# Antibody Fv substitutions against a bacterial DUF4911 domain-containing protein

Target sequence: MPINETKIYHIKVIRNDISYLRWTIESYDGMAVVSTLDPKAALLEIKVAAGCENIFINLIRSLIQHEHIQIDLGCNIL

Starting Fv, numbered sequentially along each chain: VH: EVKLLESGPGLVAPSESLSITCTISGFDAEFAILSWIRQPPGKGLEWLGVIKFAKKTNFNSLFKSRLSITRDNSKSQVFLEMDSLQTDDTAMYYCAKITRNFDFAYWGQGTSVTVSS VL: EIVMTQSPKFMSTSIGDRVNITCKATQNVGNRVTWYQQKPGQSPQALIFLVSQRATGVPARFTGSGSGTDFTLTINNVKSEDLADYFCLQAVFFVSTFGSGTKLEIK

Structure prediction before any mutation:
């Protein structure tokens, strides 16, 4: 497998925003894989491909700053 | 403040093509998700399609064969192209920005397009 | 394909009245329903999103209710400035569908 240095983010959001986050992240072919870890807590796991971290972080920043979406990134980078 | 402004040709002959530009200000164009919506005179709203990040698009199946939506983020512009216009394509054409709820909170003022000989 | 059936198509009412406008979806759309007001000569503007949440600046006399497939916009104490077309929107993911619209006239 050529994928080395995949970065994993655990993100907590409001349940209503799960589908929008998945939809926006999936707009970028090959950037990331989104999985719902806990649908009640709206906890998501996002596996970001190597080289895509800056695009992913900039997207998250835009969602927080310009669309006012509550996103808790935590410190759970695996 | 997010603003959207449509600019189009006004009058188009039947069978010709339509090109409309939506100019975005007050928002980072790279992360804007825009839809095109039209409204024939005296009628309801028709969703035409959406352009997302990375130039991904989805279209209303009724119009898919005639539509193209593209973007130039360096100019903060999104473009609607529609081929083979007929008189029933006469409408007000709007661009609108999608929000977290998949609805449209920001609309342009619209640009009127008349298809007539 | 989700169809939004909106009624009534046309309503004439008096200042101070209460008005109900309904939308029925052909499938469950959860809470992804938005109501728009379009005053003459203007682009549509959001009134209520997520079924019942008023957009910024929208008077409390506008309320929304419903769930699943049946949704209602209620205008209490109608005022002259409420002369407009009203549209519901279902927005489940990437294909949006508007209701056919309701024209509200004030006597």
């Amino acid at each position: 497998m050529p994928i080395n240095e995949t970065k994993i983010y655990h993100i907590k959001v409001i349940r209503n925003d799960i589908s929008y986050l998945r939809w926006t992240i999936e707009s970028y072919d090959g950037m990331a894989v989104v999985s719902t870890l806990d649908p009640k807590a709206a906890l998501l796991e996002i596996k970001v491909a190597a080289g895509c971290e800056n695009i992913f972080i900039n997207l998250i920043r835009s969602l927080i700053q310009h669309e006012h979406i509550q996103i808790d990134l935590g410190c759970n980078i695996l | 403040e997010v603003k959207l402004l449509e600019s189009g040709p006004g009058l188009v002959a039947p069978s010709e093509s339509l090109s409309i530009t939506c100019t975005i200000s007050g928002f980072d164009a790279e992360f804007a998700i825009l839809s095109w919506i039209r409204q024939p005179p005296g009628k309801g709203l028709e969703w035409l399609g959406v352009i997302k990040f990375a130039k991904k698009t989805n279209f209303n199946s009724l119009f898919k064969s005639r539509l193209s939506i593209t973007r130039d983020n360096s100019k903060s512009q999104v473009f609607l192209e529609m081929d083979s216009l007929q008189t029933d394509d006469t409408a007000m054409y709007y661009c609108a920005k999608i929000t977290r709820n998949f609805d449209f909170a920001y609309w342009g003022q619209g640009t009127s397009v008349t298809v007539s000989s | 394909e989700i169809v939004m059936t909106q009624s009534p198509k046309f309503m004439s009412t008096s200042i101070g009245d209460r008005v109900n406008i309904t939308c029925k979806a052909t499938q469950n759309v959860g809470n992804r329903v938005t109501w728009y007001q379009q005053k003459p000569g203007q682009s549509p503007q959001a009134l209520i999103f997520l079924v019942s949440q008023r957009a910024t600046g929208v008077p409390a006399r506008f309320t929304g209710s419903g769930s699943g497939t049946d949704f209602t916009l209620t205008i209490n104490n109608v005022k002259s400035e409420d002369l407009a077309d009203y549209f519901c929107l279902q927005a489940v993911f990437f294909v949006s569908t508007f209701g056919s619209g309701t024209k509200l006239e004030i006597k």

The structures and outcomes below are computed predictions rather than measurements, and real binding may differ.

## Heavy Phe102Pro

Heavy Phe102Pro was predicted to leave binding about the same. In CDR-H3, the phenylalanine had rested against target Ser19, Tyr20 and Trp23, whereas proline made no lasting contact. Light Arg32 lost its hydrogen bonds to target Asn16 and Ser19, but heavy Arg100 gained a backbone hydrogen bond to target Tyr20, perhaps compensating. The starting design remained the parent sequence.

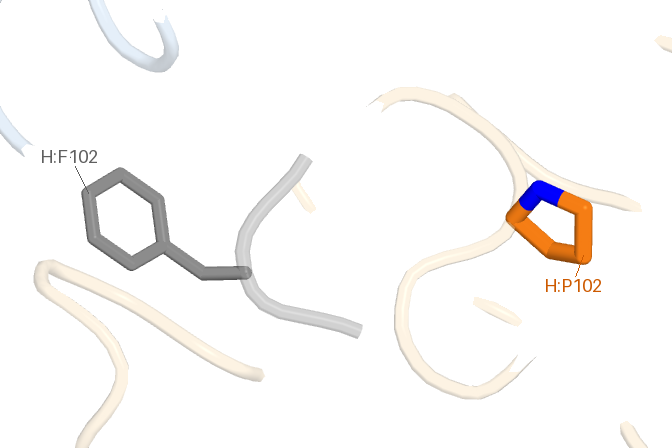
Heavy Phe102Pro, with the old side chain (gray) overlaid on the new pose (orange) and no target residue, otherwise blue, close enough to draw. Dashes in these pictures mark polar contacts in a single prediction; the text goes by what most predictions agree on, which may be fewer bonds.

## Heavy Arg100Leu

The predicted affinity of heavy Arg100Leu came out far behind the parent sequence. This CDR-H3 arginine had formed a salt bridge with target Asp17, hydrogen-bonded to the backbone of His68 and packed against Tyr20 and Ile69. The leucine variant could not be placed reliably on the target, probably because a shorter, uncharged side chain supplies neither polar interaction. Arginine stayed.

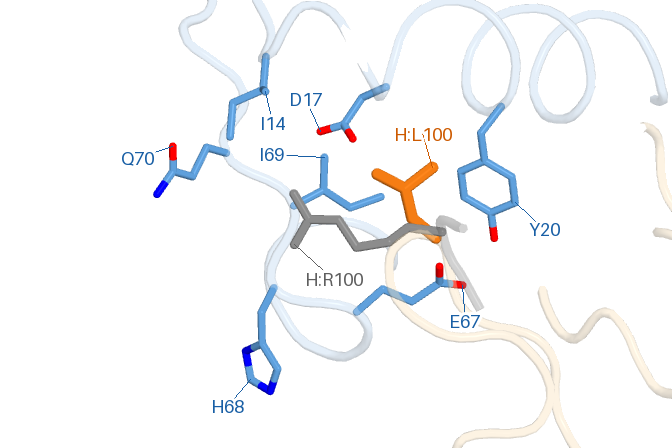
Heavy Arg100Leu near target Asp17, Tyr20, His68 and Ile69.

## Heavy Ala54Gly

The computed binding call for heavy Ala54Gly was a gain. In CDR-H2, alanine had grazed target Ser27 and Tyr28, and glycine grazed only Tyr28. Elsewhere, heavy Asp28 gained a hydrogen bond to target Ser62 and heavy Phe53 reached target Met31, while light Asn31 lost its bond to target Asn16. Removing the methyl group may have let the loop settle differently. This variant became the parent sequence.

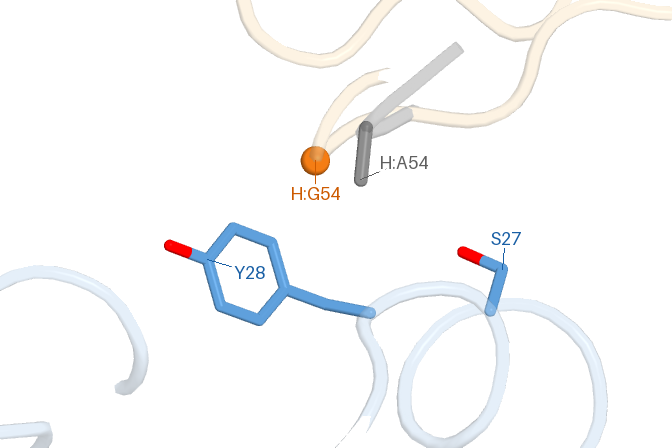
Heavy Ala54Gly beside target Ser27 and Tyr28.

## Heavy Lys52Asn

Heavy Lys52Asn was predicted to hurt binding badly. The CDR-H2 lysine had lain against target Ser27, and with asparagine no dependable binding pose emerged. That modest contact does not explain so large a loss, although lysine's length or charge may have mattered. Lysine was retained.

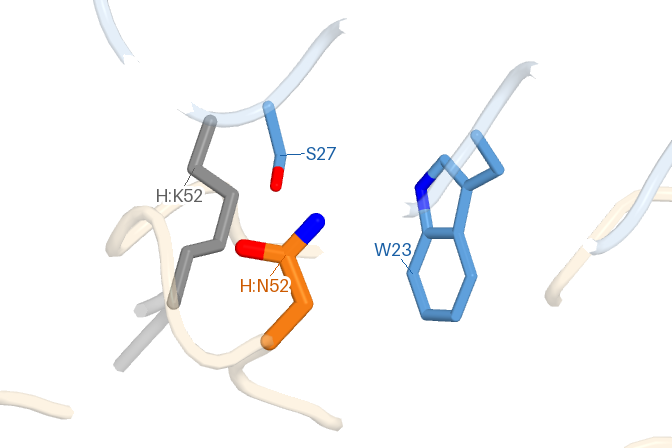
Heavy Lys52Asn near target Trp23 and Ser27.

## Heavy Phe53Tyr

Set against the parent sequence, heavy Phe53Tyr fell behind in modelled affinity. The CDR-H2 phenylalanine had contacted target Tyr28, Met31, Ile55 and Leu59. Tyrosine kept only Tyr28 and Ile55, though heavy Phe31 also reached target Tyr28. The added hydroxyl probably suited this largely hydrophobic patch poorly, and the substitution was dropped.

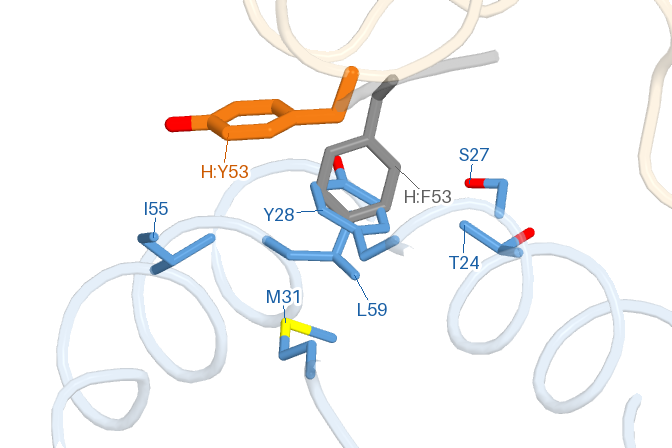
Heavy Phe53Tyr among target Tyr28, Met31, Ile55 and Leu59.

## Heavy Gly54Phe

For heavy Gly54Phe, the predicted binding call was a large loss. Where glycine had only brushed target Tyr28, phenylalanine packed against both Tyr28 and Ile55, so more contact did not mean a better design. Together with the alanine result, this suggested that the loop needs little bulk or glycine's backbone freedom here. Glycine stayed.

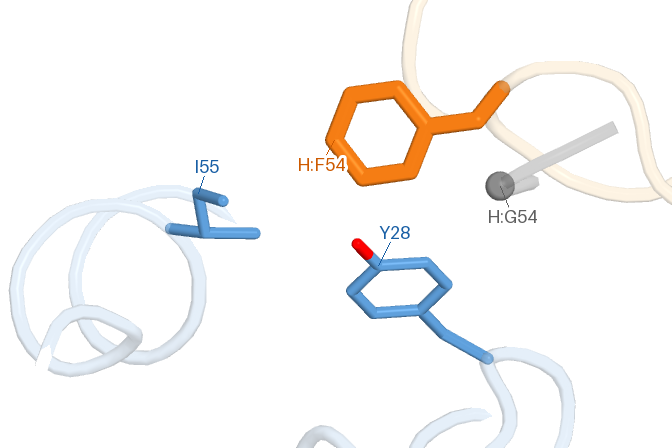
Heavy Gly54Phe beside target Tyr28 and Ile55.

## Heavy Phe31Tyr

Heavy Phe31Tyr made little difference to predicted binding. In CDR-H1, phenylalanine had lain along a target helix at Ile55, Asn58, Leu59 and Ser62. Tyrosine kept all of these except Ile55, suggesting that the same ring could do much the same job with a hydroxyl attached. The parent sequence was unchanged.

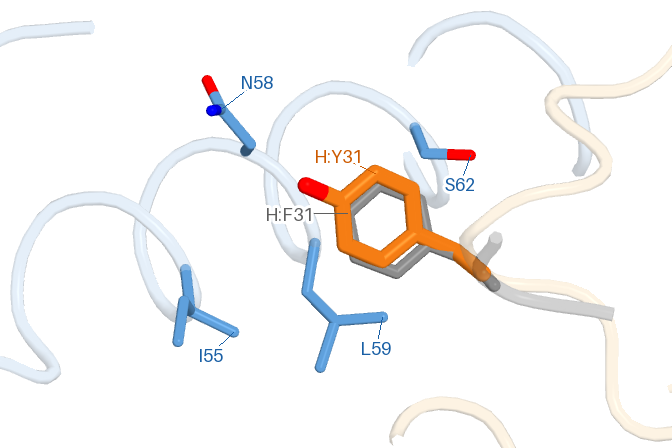
Heavy Phe31Tyr against target Ile55, Asn58, Leu59 and Ser62.

## Heavy Phe102Glu

The computed affinity of heavy Phe102Glu came out behind the parent sequence. Glutamate held none of phenylalanine's contacts with target Ser19, Tyr20 and Trp23. Heavy Asp28 lost its hydrogen bond to target Ser62, while the heavy Phe53 backbone gained one to target Ser27. Since proline had shed the same packing without a net cost, the likelier problem was a negative charge near this aromatic surface. Phenylalanine stayed.

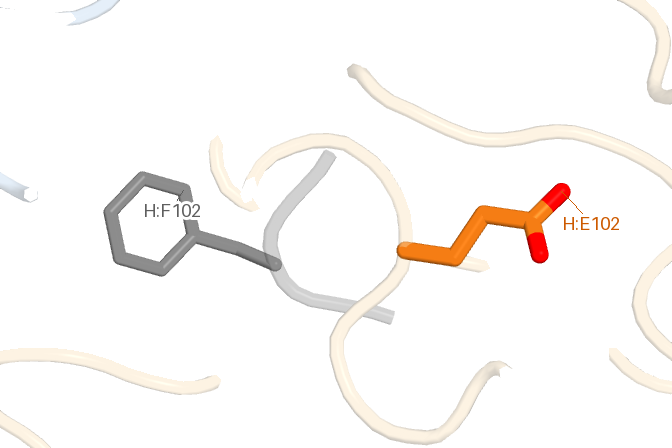
Heavy Phe102Glu, with the old binder overlaid on the new pose and no target residue near enough to draw.

## Heavy Phe31Trp

The modelled binding call for heavy Phe31Trp was a steep loss. Tryptophan touched target Ile55, Asn58, Leu59 and Ser62, just as phenylalanine had. However, heavy Phe27 lost contact with target Glu67, and heavy Asp28 lost its hydrogen bond to target Ser62. The larger ring may have displaced its CDR-H1 neighbours, and it was not carried forward.

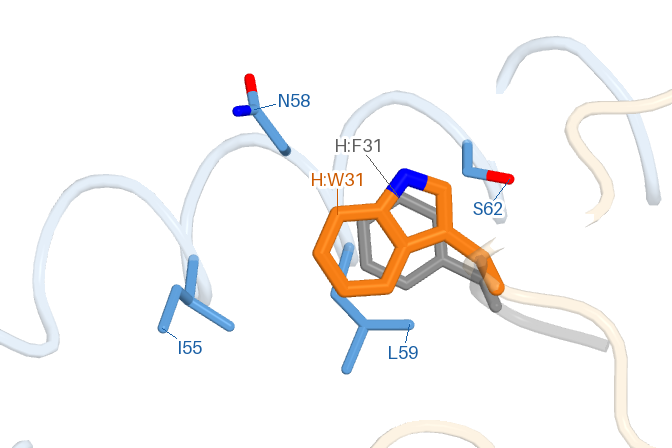
Heavy Phe31Trp against target Ile55, Asn58, Leu59 and Ser62.

## Heavy Lys52Asp

Heavy Lys52Asp was expected to weaken binding sharply. In place of a pose with lysine against target Ser27, the prediction gave no trustworthy arrangement. Aspartate and asparagine both shorten the side chain and remove its positive charge, so either property could have been responsible. Lysine was kept.

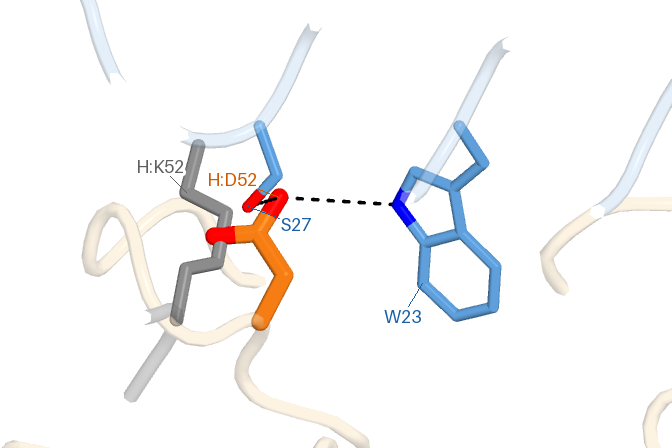
Heavy Lys52Asp near target Trp23 and Ser27.

## Light Phe94Gln

In predicted affinity, light Phe94Gln came out about even with the parent sequence. The CDR-L3 phenylalanine had packed against target Trp23 and Ser27, while glutamine only skimmed Trp23. This ring's packing therefore seemed to contribute little. The parent sequence stood.

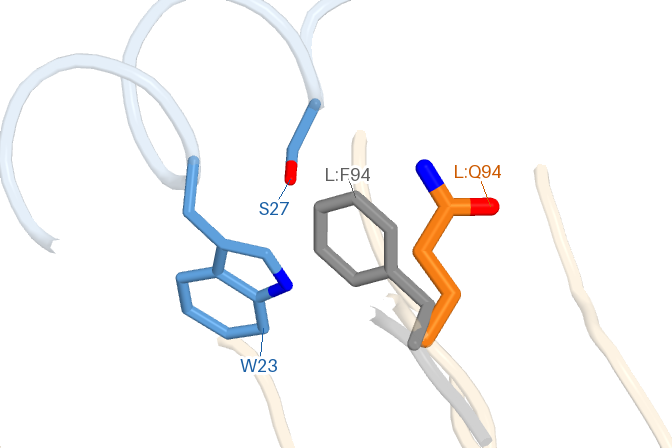
Light Phe94Gln near target Trp23 and Ser27.

## Heavy Phe31Met

The computed call for heavy Phe31Met was a large loss of binding. Methionine kept target Asn58, Leu59 and Ser62, gave up Ile55, and added packing and a backbone hydrogen bond with Tyr28. These contacts do not account for the drop. With tyrosine tolerated and tryptophan not, the site appeared to prefer a single flat ring. Phenylalanine remained.

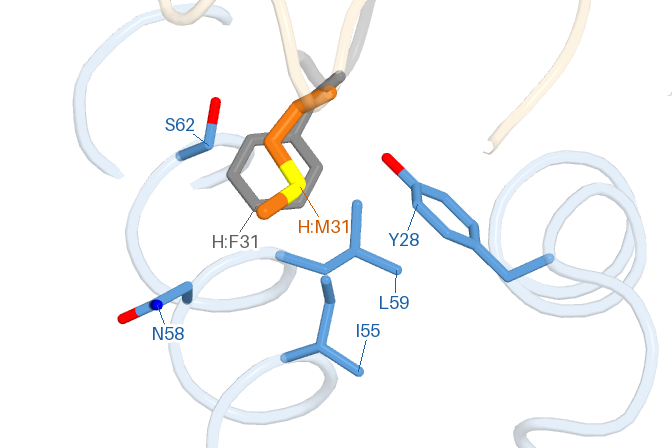
Heavy Phe31Met among target Tyr28, Ile55, Asn58, Leu59 and Ser62.

## Heavy Phe53Leu

Heavy Phe53Leu was predicted to help binding. Leucine kept phenylalanine's contacts with target Tyr28 and Leu59, let go of Met31 and Ile55, and picked up Ser27. Given the tyrosine result, a compact nonpolar side chain probably fitted between these residues better than an aromatic ring. This variant, still carrying heavy Gly54, became the parent sequence.

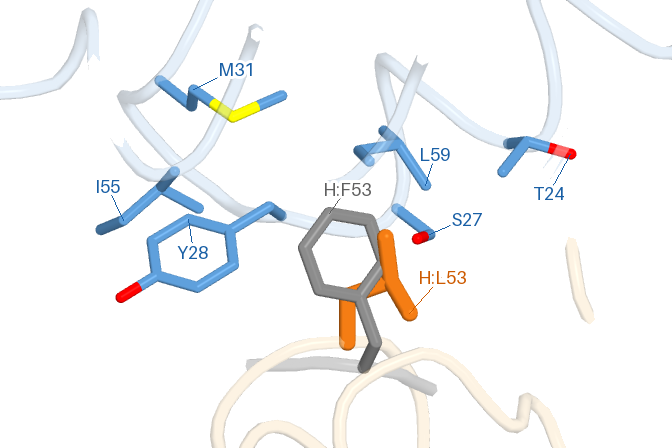
Heavy Phe53Leu among target Ser27, Tyr28, Met31, Ile55 and Leu59.

## Heavy Ile33His

The modelled affinity of heavy Ile33His came out ahead of the parent sequence. In CDR-H1, isoleucine had packed against target Trp23 and Thr24. Histidine instead contacted Tyr20 and Thr24 and hydrogen-bonded to Thr24, which isoleucine's side chain cannot do.

Heavy Glu30 also gained a hydrogen bond to target Tyr28, and heavy Lys56 gained one to the target Glu26 backbone. Heavy Ile98 lost contact with target Trp23, and heavy Arg100 lost a bond to the target Glu67 backbone. The new polar interactions plausibly outweighed the losses, and histidine joined the parent sequence.

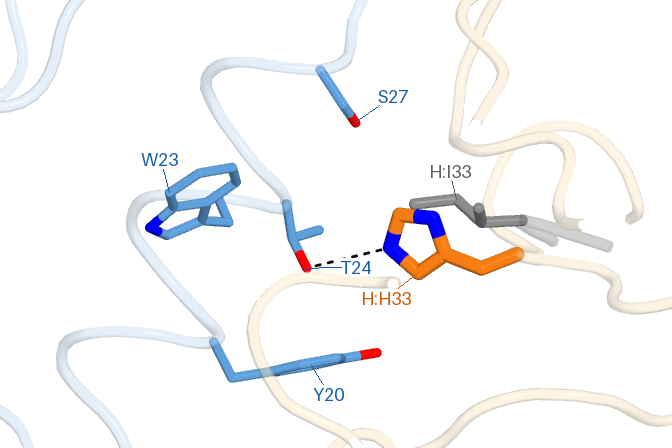
Heavy Ile33His beside target Tyr20, Trp23 and Thr24.

## Heavy Leu53Val

The predicted binding call for heavy Leu53Val was essentially no change. Valine kept target Tyr28 and Leu59 but lacked leucine's contact with Thr24. Heavy Glu30 lost its hydrogen bond to target Tyr28, while new ones linked heavy His33 to target Tyr20 and the heavy Gly54 backbone to target Ser27. Either aliphatic side chain seemed to suit the patch, and leucine stayed.

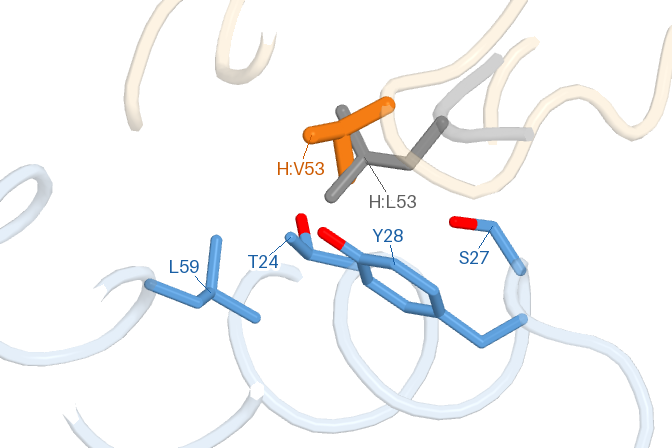
Heavy Leu53Val near target Thr24, Ser27, Tyr28 and Leu59.

## Light Phe94Tyr

Light Phe94Tyr was not predicted to change binding appreciably. Phenylalanine had by now been resting on target Tyr20 and Trp23, whereas tyrosine made no persistent contact. Heavy His33, Val50 and Lys52 packed against target Trp23 instead, perhaps offsetting this and other losses, including the bond from heavy Glu30 to target Tyr28. As with glutamine, the position looked tolerant, and phenylalanine was retained.

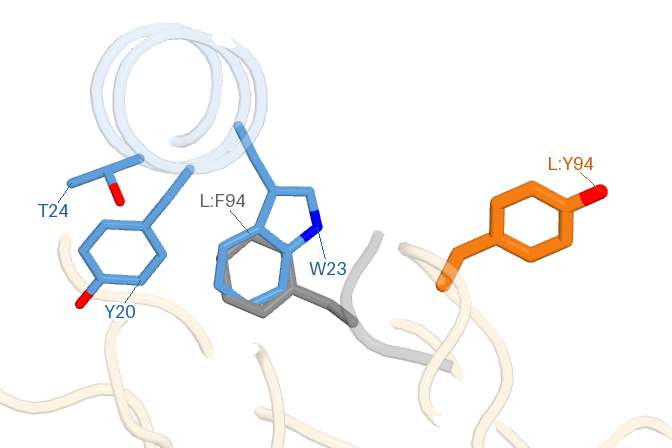
Light Phe94Tyr near target Tyr20, Trp23 and Thr24.

## The resulting design

The best design combined heavy Ala54Gly, Phe53Leu and Ile33His. It had a confidently modelled interface and was predicted to bind far better than the starting Fv.

Final sequence: VH: EVKLLESGPGLVAPSESLSITCTISGFDAEFAHLSWIRQPPGKGLEWLGVIKLGKKTNFNSLFKSRLSITRDNSKSQVFLEMDSLQTDDTAMYYCAKITRNFDFAYWGQGTSVTVSS VL: EIVMTQSPKFMSTSIGDRVNITCKATQNVGNRVTWYQQKPGQSPQALIFLVSQRATGVPARFTGSGSGTDFTLTINNVKSEDLADYFCLQAVFFVSTFGSGTKLEIK

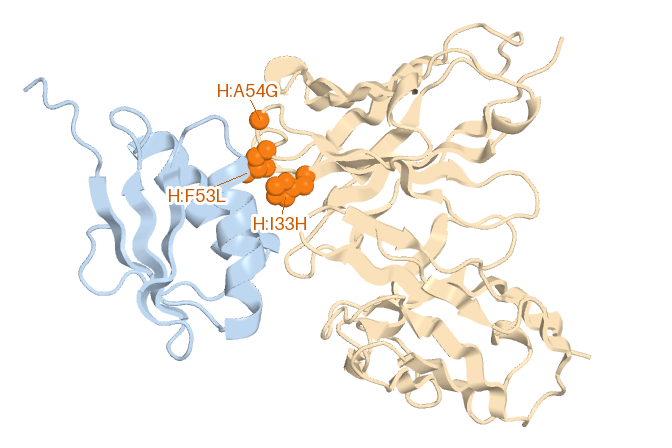
The final complex, with the target in pale blue, the binder in pale orange and the side chains that differ from the start as orange spheres.

## What the predictions favor

Heavy-chain positions carried most of the modelled interface. The predictions favored arginine at heavy 100, pairing with target Asp17 and the His68 backbone, and lysine at heavy 52, beside target Ser27. Heavy 31 needed a single aromatic ring, phenylalanine or tyrosine, along the target helix bearing Asn58, Leu59 and Ser62.

Around target Tyr28 and Leu59, they favored leucine or valine at heavy 53, followed by glycine at heavy 54. Histidine at heavy 33 suited target Tyr20 and Thr24 by combining packing with a hydrogen bond. Light 94 accepted glutamine or tyrosine, and heavy 102 accepted proline.

The choices to avoid, all on the heavy chain, were leucine at 100, short neutral or acidic side chains at 52, tryptophan or methionine at 31, tyrosine at 53, bulk at 54 and a negative charge at 102.